Q: How does a nanobody grip a site where greasy side chains and exposed loop backbone lie beside a partly polar helix? It has to cover the former without leaving polar groups stranded. The target is a YybH family protein from Pseudomonas veronii.

Target: MPSTAPQLEQIKTTLQQIQDLWHQGKADDVVSHYASDAILTGEGIPVVVRGSEQLQQGLAGLLASAPDANFDIRIGRVLAEDVAETWITVSAQSSGLALRALLVWVRIGGAWQIKSESFSAGGSF

Starting nanobody: QVQLQESGGGLVQAGGSLRLSCAASGSTSSIDYMGWYRQAPGKEREFVAAIFRNGGALYADSVKGRFTISRDNAKNTVYLQMNSLKPEDTAVYYCAVKENFVSRAAYWGQGTQVTVSS

The two are predicted to dock like this:
């Protein structure tokens, strides 16, 4: 289990909220947890996704691909008072999807938002 | 197994438009991710655009704003509308489909030539 730092507990709660929204198919609400200047890339996504329109399109597509995805924090690190990273696994039983991802988080206005995301195939570190 | 049939390539002057189509047949119910790649002579195959079953679309920076990908799920067909074509867009365009975006296995079309004259 990662550290019990307050920032990591807040991020764990936020990621659970994202997972719940994901399971409800609420892609626009999931996107609202990303910083407006967030970037995303990963295996099978051969571009860096950036900007609100492309993030919305990409995240909606990823949600539709694996609507039952579960997120599990494996490593959490506080980098600064308002900056953290999480190394997570993403799994979806319906599709057999297994990913590992790095998420960089920033706290803006009291809310943790995803600033950067990179993922690769494989369900373990 | 999935078979892919591309069409719509050809010769066009710079600034012109073409619309590519790729119809998938066979075991198509599991296809989530459809896309276009291109390969110019002497260059590596490169990503152009992709579209998820729900219509979410991603584009390479070099084509963003000029190309539009779309799909008709009832026909299992993906389209690439190419506007404001440049000589640098000259390539063989390949359709590819996958069960999902991380699948290692993809089905590929035979390719269709697009030639943009200056």
């Amino acid at each position: 289990m990662p550290s019990t730092a307050p920032q990591l507990e807040q991020i764990k709660t936020t990621l659970q909220q994202i997972q719940d929204l994901w399971h409800q198919g609420k892609a626009d609400d999931v996107v609202s947890h990303y910083a407006s200047d967030a970037i995303l890339t990963g295996e099978g996504i051969p571009v860096v996704v950036r900007g609100s329109e492309q993030l919305q399109q990409g995240l909606a597509g990823l949600l539709a691909s694996a609507p039952d995805a579960n997120f599990d924090i494996r490593i959490g690190r506080v980098l600064a008072e308002d900056v953290a990273e999480t190394w997570i696994t993403v799994s979806a039983q319906s599709s057999g999807l297994a990913l590992r991802a790095l998420l960089v988080w920033v706290r803006i206005g009291g809310a943790w938002q995803i600033k950067s995301e990179s993922f690769s195939a494989g369900g373990s570190f | 197994q999935v078979q892919l049939q591309e069409s719509g390539g050809g010769l066009v002057q710079a600034g012109g438009s073409l619309r590519l189509s790729c119809a998938a047949s066979g075991s198509t119910s599991s296809i989530d991710y459809m896309g276009w790649y291109r390969q110019a002579p002497g260059k590596e195959r490169e990503f152009v655009a992709a579209i998820f079953r729900n219509g979410g679309a991603l584009y390479a920076d070099s084509v963003k704003g000029r190309f539009t990908i779309s799909r008709d799920n009832a026909k299992n067909t993906v389209y690439l509308q190419m506007n404001s074509l440049k000589p640098e867009d000259t390539a063989v365009y390949y359709c590819a489909v996958k069960e999902n975006f991380v699948s290692r296995a993809a089905y590929w079309g035979q390719g269709t030539q697009v030639t943009v004259s200056s």

A: Every structure and outcome here is computed, with nothing measured. Numbering is sequential along each chain, not by an antibody scheme. At the start, the binder's CDR2 lies along the target helix around Q57, its framework F47 covers target P46 and V47, and its CDR3 reaches target L99 and F119. Each design is compared with its parent, the best so far.

Q: In CDR2, binder L58 rests against target I45, V49 and Q54. What does L58→S do?

A: Predicted affinity falls sharply, and no reliable pose emerges. A small polar serine probably cannot cover this largely hydrophobic patch. Leucine stays.

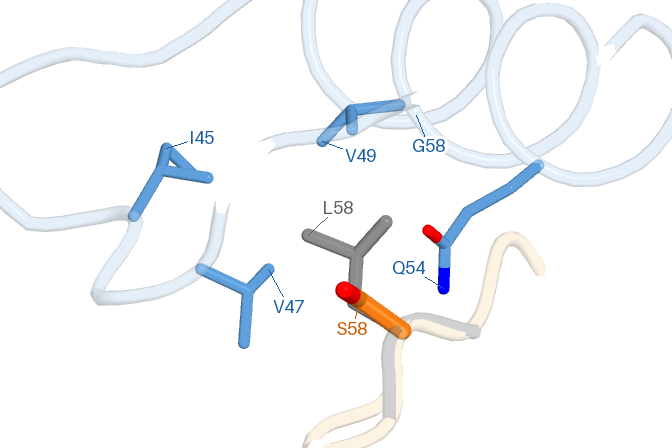
L58→S, overlaid on the parent's pose, with the old side chain gray, the new one orange and target I45, V49 and Q54 blue. Each close-up shows one of several predicted models, with close polar atoms joined by dashes; the description keeps to bonds found in a majority of the models.

Q: Binder F52, also in CDR2, lies over target G61 and L62. What about F52→P?

A: It is far inferior by the score and is dropped. The binder cannot be placed with confidence. Proline removes a flat ring suited to the helix surface at a glycine, and may also distort the binder's backbone.

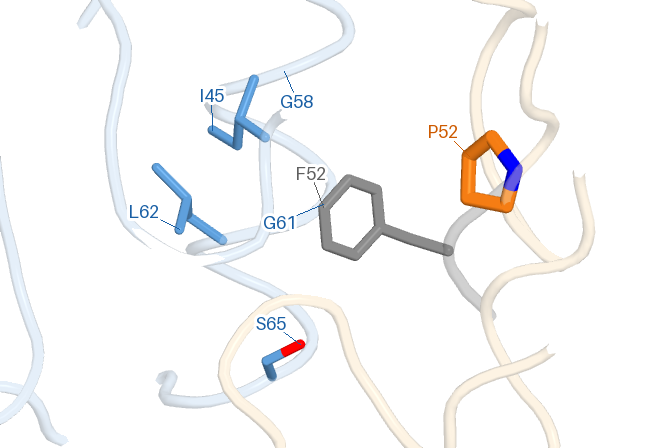
F52→P beside target I45, G58, G61 and L62.

Q: Binder A57 hydrogen-bonds through its backbone to target Q57. And A57→H?

A: Predicted affinity rises, making this the parent. Histidine both hydrogen-bonds to that glutamine and lies against it. This apparently outweighs losing binder Y33's bond to target G44 and binder L58's contact with target Q54.

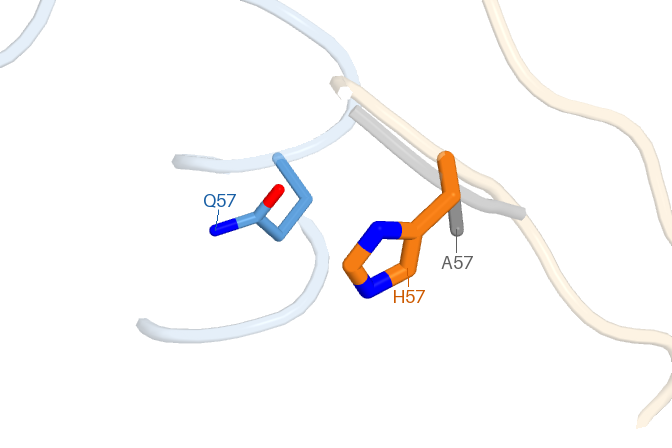
A57→H beside target Q57.

Q: Binder G56 only grazes target Q57 and G61. What if G56→S comes with H57→P, replacing that histidine?

A: The design is level with the parent, so neither edit is kept. Serine makes only glancing contacts, while proline stays against target Q57 without the hydrogen bond. Gains elsewhere, including binder Y33's restored bond, may compensate.

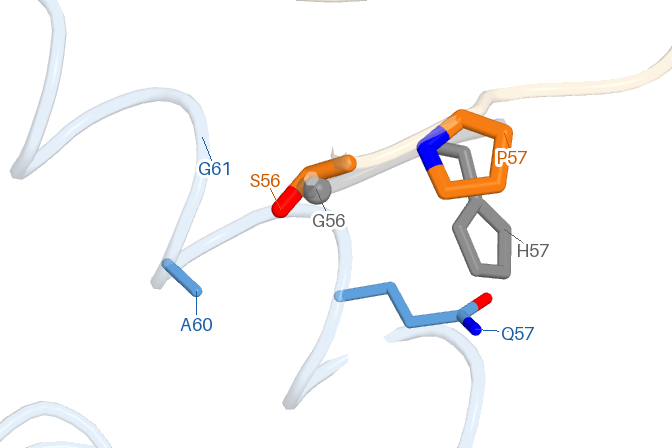
G56→S and H57→P near target Q57, A60 and G61.

Q: And G56→L at that glycine, with L58→M, where the leucine now touches target I45?

A: The pair underperforms badly in silico and is discarded. With no dependable pose, the cause is unclear: bulk at 56, a more flexible chain at 58, or both.

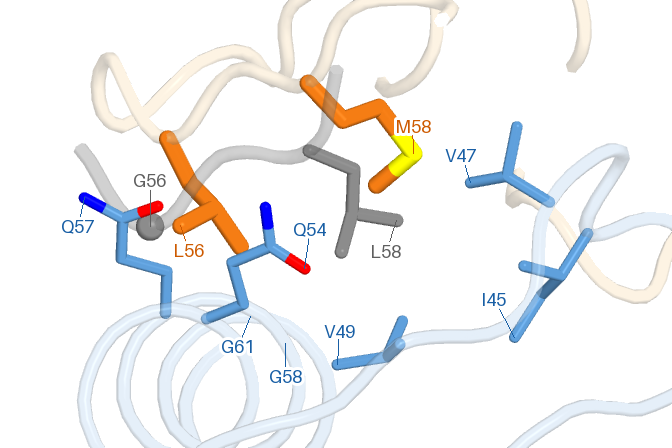
G56→L and L58→M near target I45, V49, Q54 and Q57.

Q: In CDR3, binder F101 nestles among target I45, L62, S65 and F119. How does F101→L fare?

A: Predicted affinity falls steeply, so phenylalanine remains. Leucine keeps target I45 and L62 but misses S65 and F119, and binder L58 loses target I45. This hollow seems to need the ring's reach as well as its hydrophobicity.

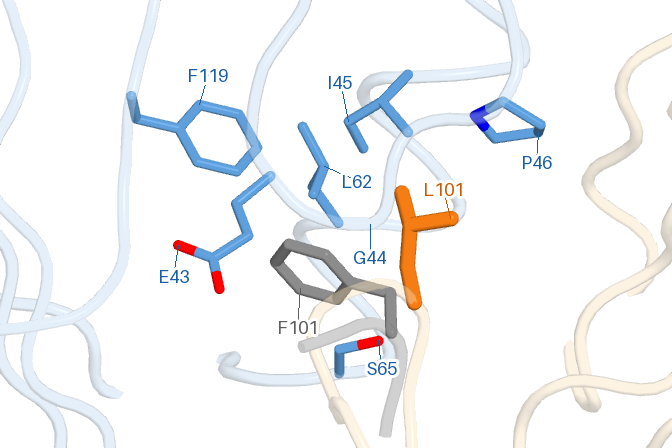
F101→L among target I45, L62, S65 and F119.

Q: Binder A105, in CDR3, has no lasting contact with the target. What follows from A105→P?

A: The design is inferior by the score and is set aside. Proline makes no steady contact either. Binder K98 gains a hydrogen bond to the target's G44 backbone while binder L58 leaves target I45, suggesting an indirect effect through loop shape.

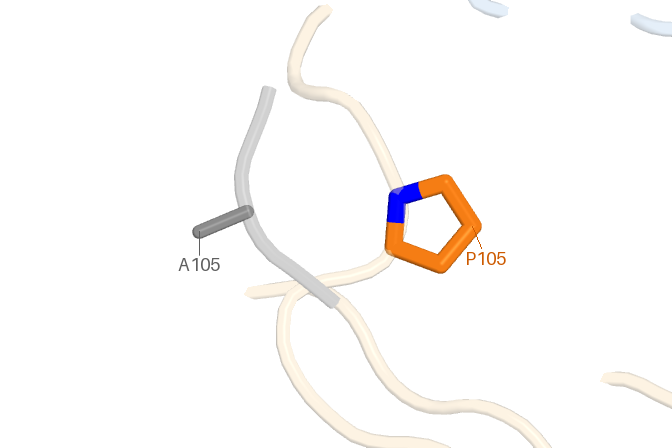
A105→P, with the parent overlaid on the new pose and no target residue near enough to draw.

Q: Suppose G56→S, at the glycine skimming target Q57 and G61, is paired with N100→L, at a CDR3 asparagine with no steady contact?

A: This outperforms the parent in silico, and both edits carry forward. Serine settles against target Q57 and leucine against target G44. Other contacts shift: binder D32 loses its hydrogen bond to target S65, and binder H57 now bonds through its backbone. Both new side chains plausibly bury more surface, but this design cannot divide the credit.

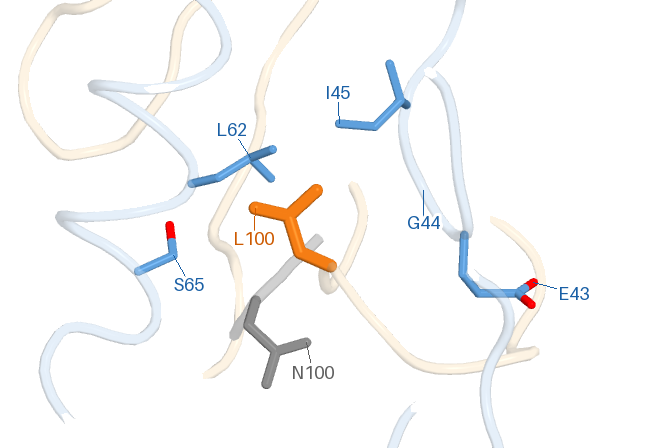
N100→L near target E43, G44 and I45.

Q: Binder Y33, in CDR1, now leans on target P46. What does Y33→M give?

A: A design superior by the score, which becomes the parent. Methionine only brushes target G44 and P46, but binder F52 gains contact with target I45 and L62. A slimmer residue at 33 may let that ring seat more fully.

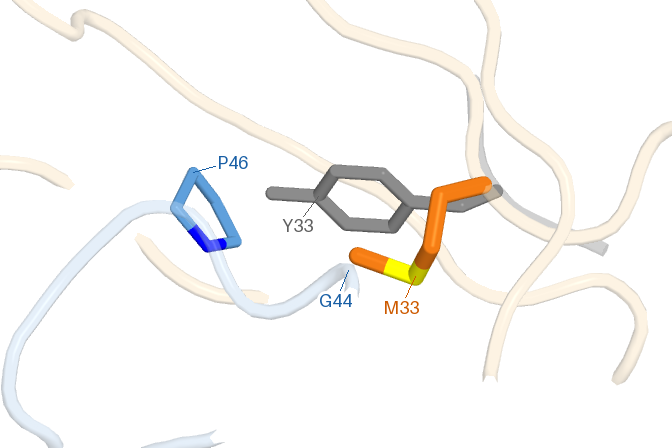
Y33→M beside target G44 and P46.

Q: Binder A50, in CDR2, just reaches target P46. And A50→G?

A: Predicted affinity is essentially unchanged, and alanine stays. Glycine has no steady contact, so the methyl group probably contributes little.

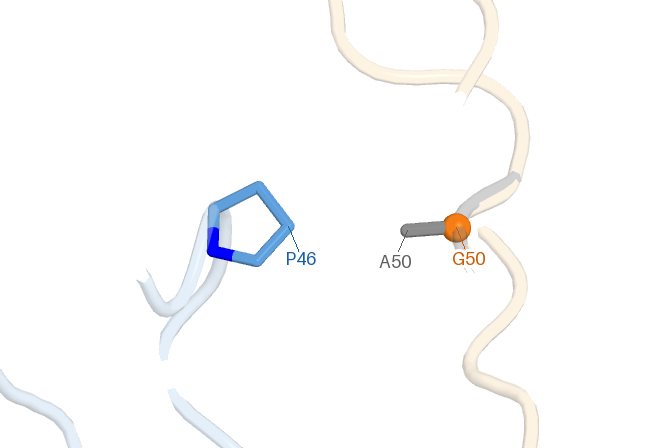
A50→G near target P46.

Q: Binder S56 sits against target Q57. What happens with S56→G alone?

A: Predicted affinity falls a long way, so serine is retained. Glycine hardly meets the glutamine, and the salt bridge from binder framework K64 to target E53 disappears. This isolates a contribution from serine in this parent, perhaps through both contact and a steadier CDR2 turn.

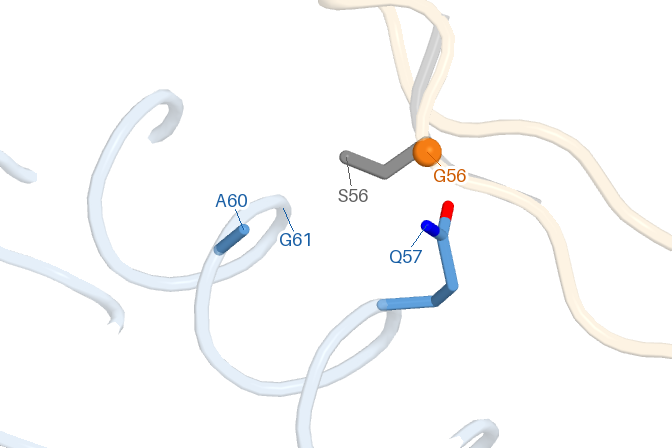
S56→G near target Q57, A60 and G61.

Q: Binder L58 now contacts target V49. What about L58→G?

A: It underperforms severely in silico and is rejected. As with serine here, no trustworthy pose appears, which suggests the leucine's bulk anchors the interface.

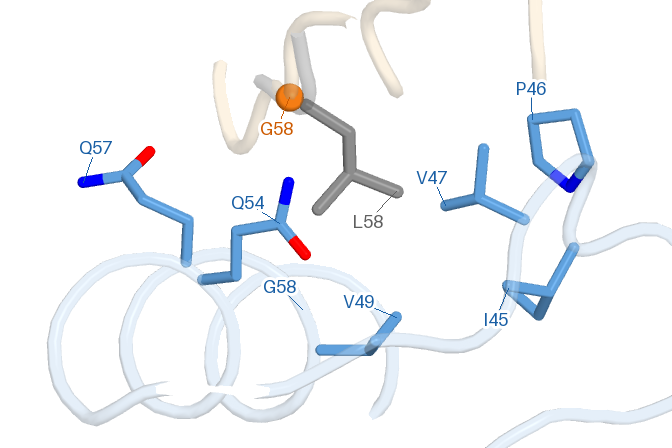
L58→G, overlaid on the parent's pose, near target I45, V49 and Q54.

Q: Binder S103, in CDR3, lightly touches target E43 and A121. How does S103→R do?

A: It roughly ties by the score and is not adopted. Arginine lies against target E43 and forms a salt bridge, but also approaches the target's positive R100. Attraction and repulsion may cancel.

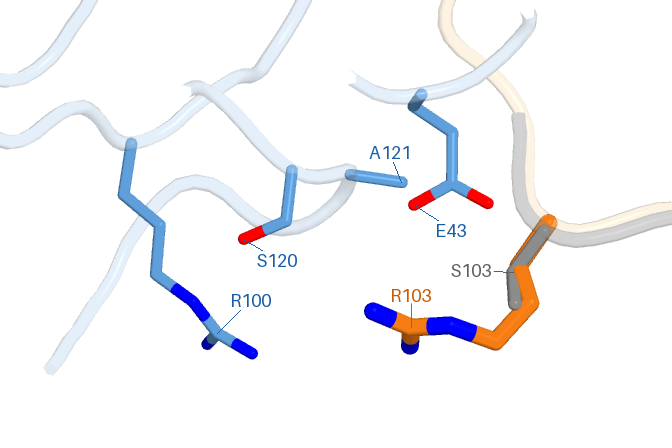
S103→R near target E43, R100 and A121.

Q: Binder L100 covers target G44. And L100→T?

A: Predicted affinity falls, and leucine is kept. Threonine makes no lasting contact, binder F52 loses target I45 and G58, and binder K98 loses target G44. Despite some gains elsewhere, a longer nonpolar side chain seems better at covering this exposed glycine.

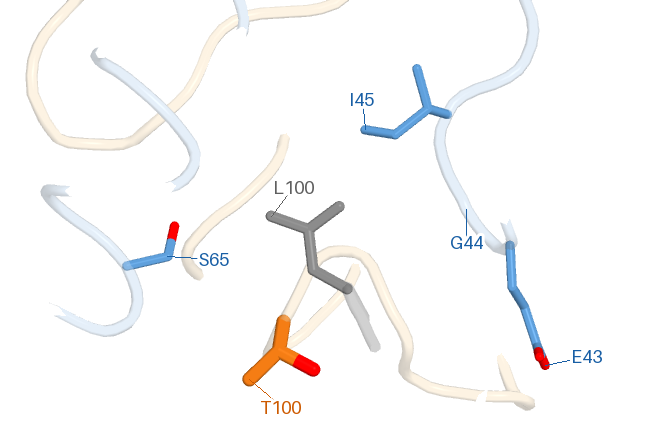
L100→T near target E43, G44 and I45.

Q: Binder S56 and H57 both press on target Q57, the histidine adding a backbone hydrogen bond. What of S56→G with H57→P?

A: The pair is far inferior by the score, and the parent stands. Proline keeps contact without the bond, glycine scarcely reaches, and a new salt bridge from binder K98 to target E43 does not rescue it. Losing serine could be explanation enough, given its effect alone.

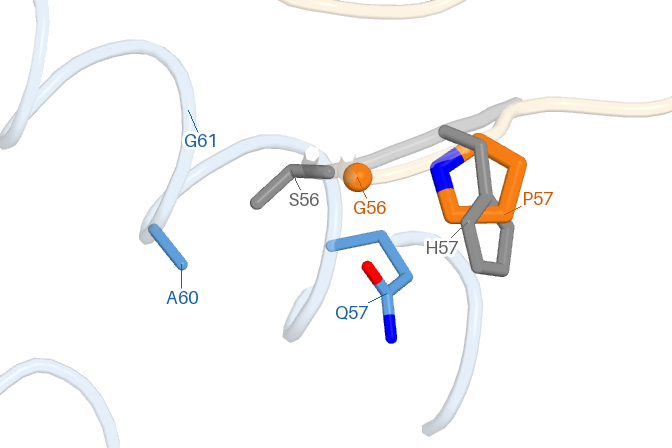
S56→G and H57→P near target Q57, A60 and G61.

Q: Then what about H57→P by itself, against that same glutamine?

A: Predicted affinity holds about steady, and histidine remains. Proline still lies against target Q57, to which binder S56 now hydrogen-bonds, while binder K64 trades its salt bridge for contact with target Q54. That points to glycine as the main liability in the previous pair.

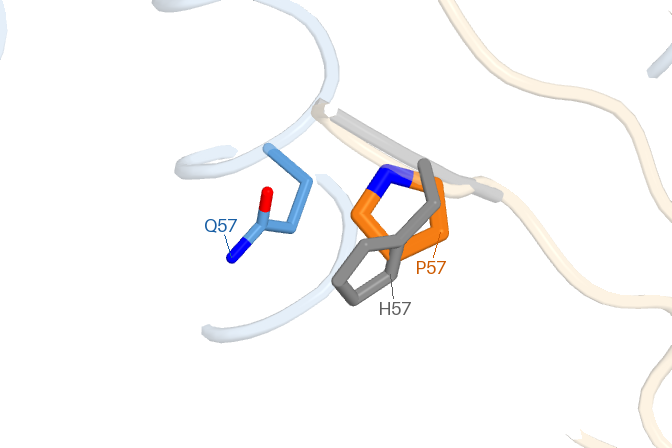
H57→P beside target Q57.

Q: And H57→T, again facing target Q57, with A106→K, at a CDR3 alanine lacking steady contact?

A: This underperforms in silico, so neither edit is kept. Threonine retains the backbone bond but not the packing, and lysine finds no stable partner. Binder F52 loses target I45 and G58, although binder R104 gains a salt bridge to target E43. Either edit could be responsible.

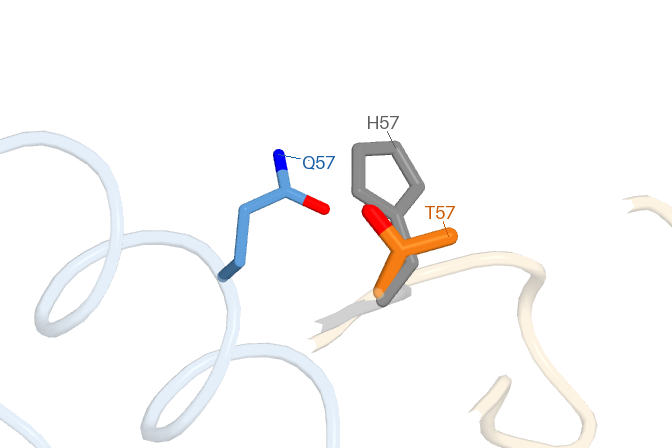
H57→T beside target Q57.

Q: Which design comes out best overall?

A: The one carrying Y33→M, G56→S, A57→H and N100→L. It is far superior to the start by the score, and its interface is confidently predicted.

Final nanobody: QVQLQESGGGLVQAGGSLRLSCAASGSTSSIDMMGWYRQAPGKEREFVAAIFRNGSHLYADSVKGRFTISRDNAKNTVYLQMNSLKPEDTAVYYCAVKELFVSRAAYWGQGTQVTVSS

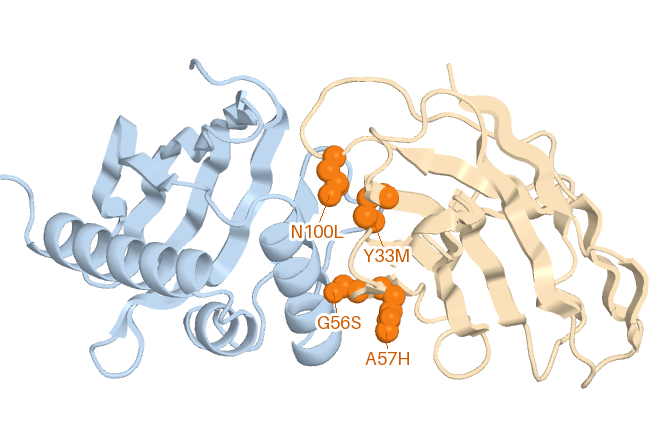
The final complex, with the target pale blue, the binder pale orange and side chains that differ from the start as orange spheres.

Q: So what does this target want from a binder?

A: The predictions favor a hydrophobic core: binder F52 against the target helix at G61 and L62, binder L58 on target V49, and binder F101 reaching target F119. Binder F47 also covers target P46 and V47, though no edit tests it.

Around that core, they favor serine at binder 56 and a residue at 57 that lies against target Q57, either histidine or proline. Leucine at binder 100 suits target G44, and methionine is preferred to tyrosine at binder 33.

They disfavor shrinking the core side chains, proline at binder 52 or 105, glycine at 56 and threonine at 100. New salt bridges to target E43 come with no predicted gain in these designs, so close packing appears to matter more than added charge.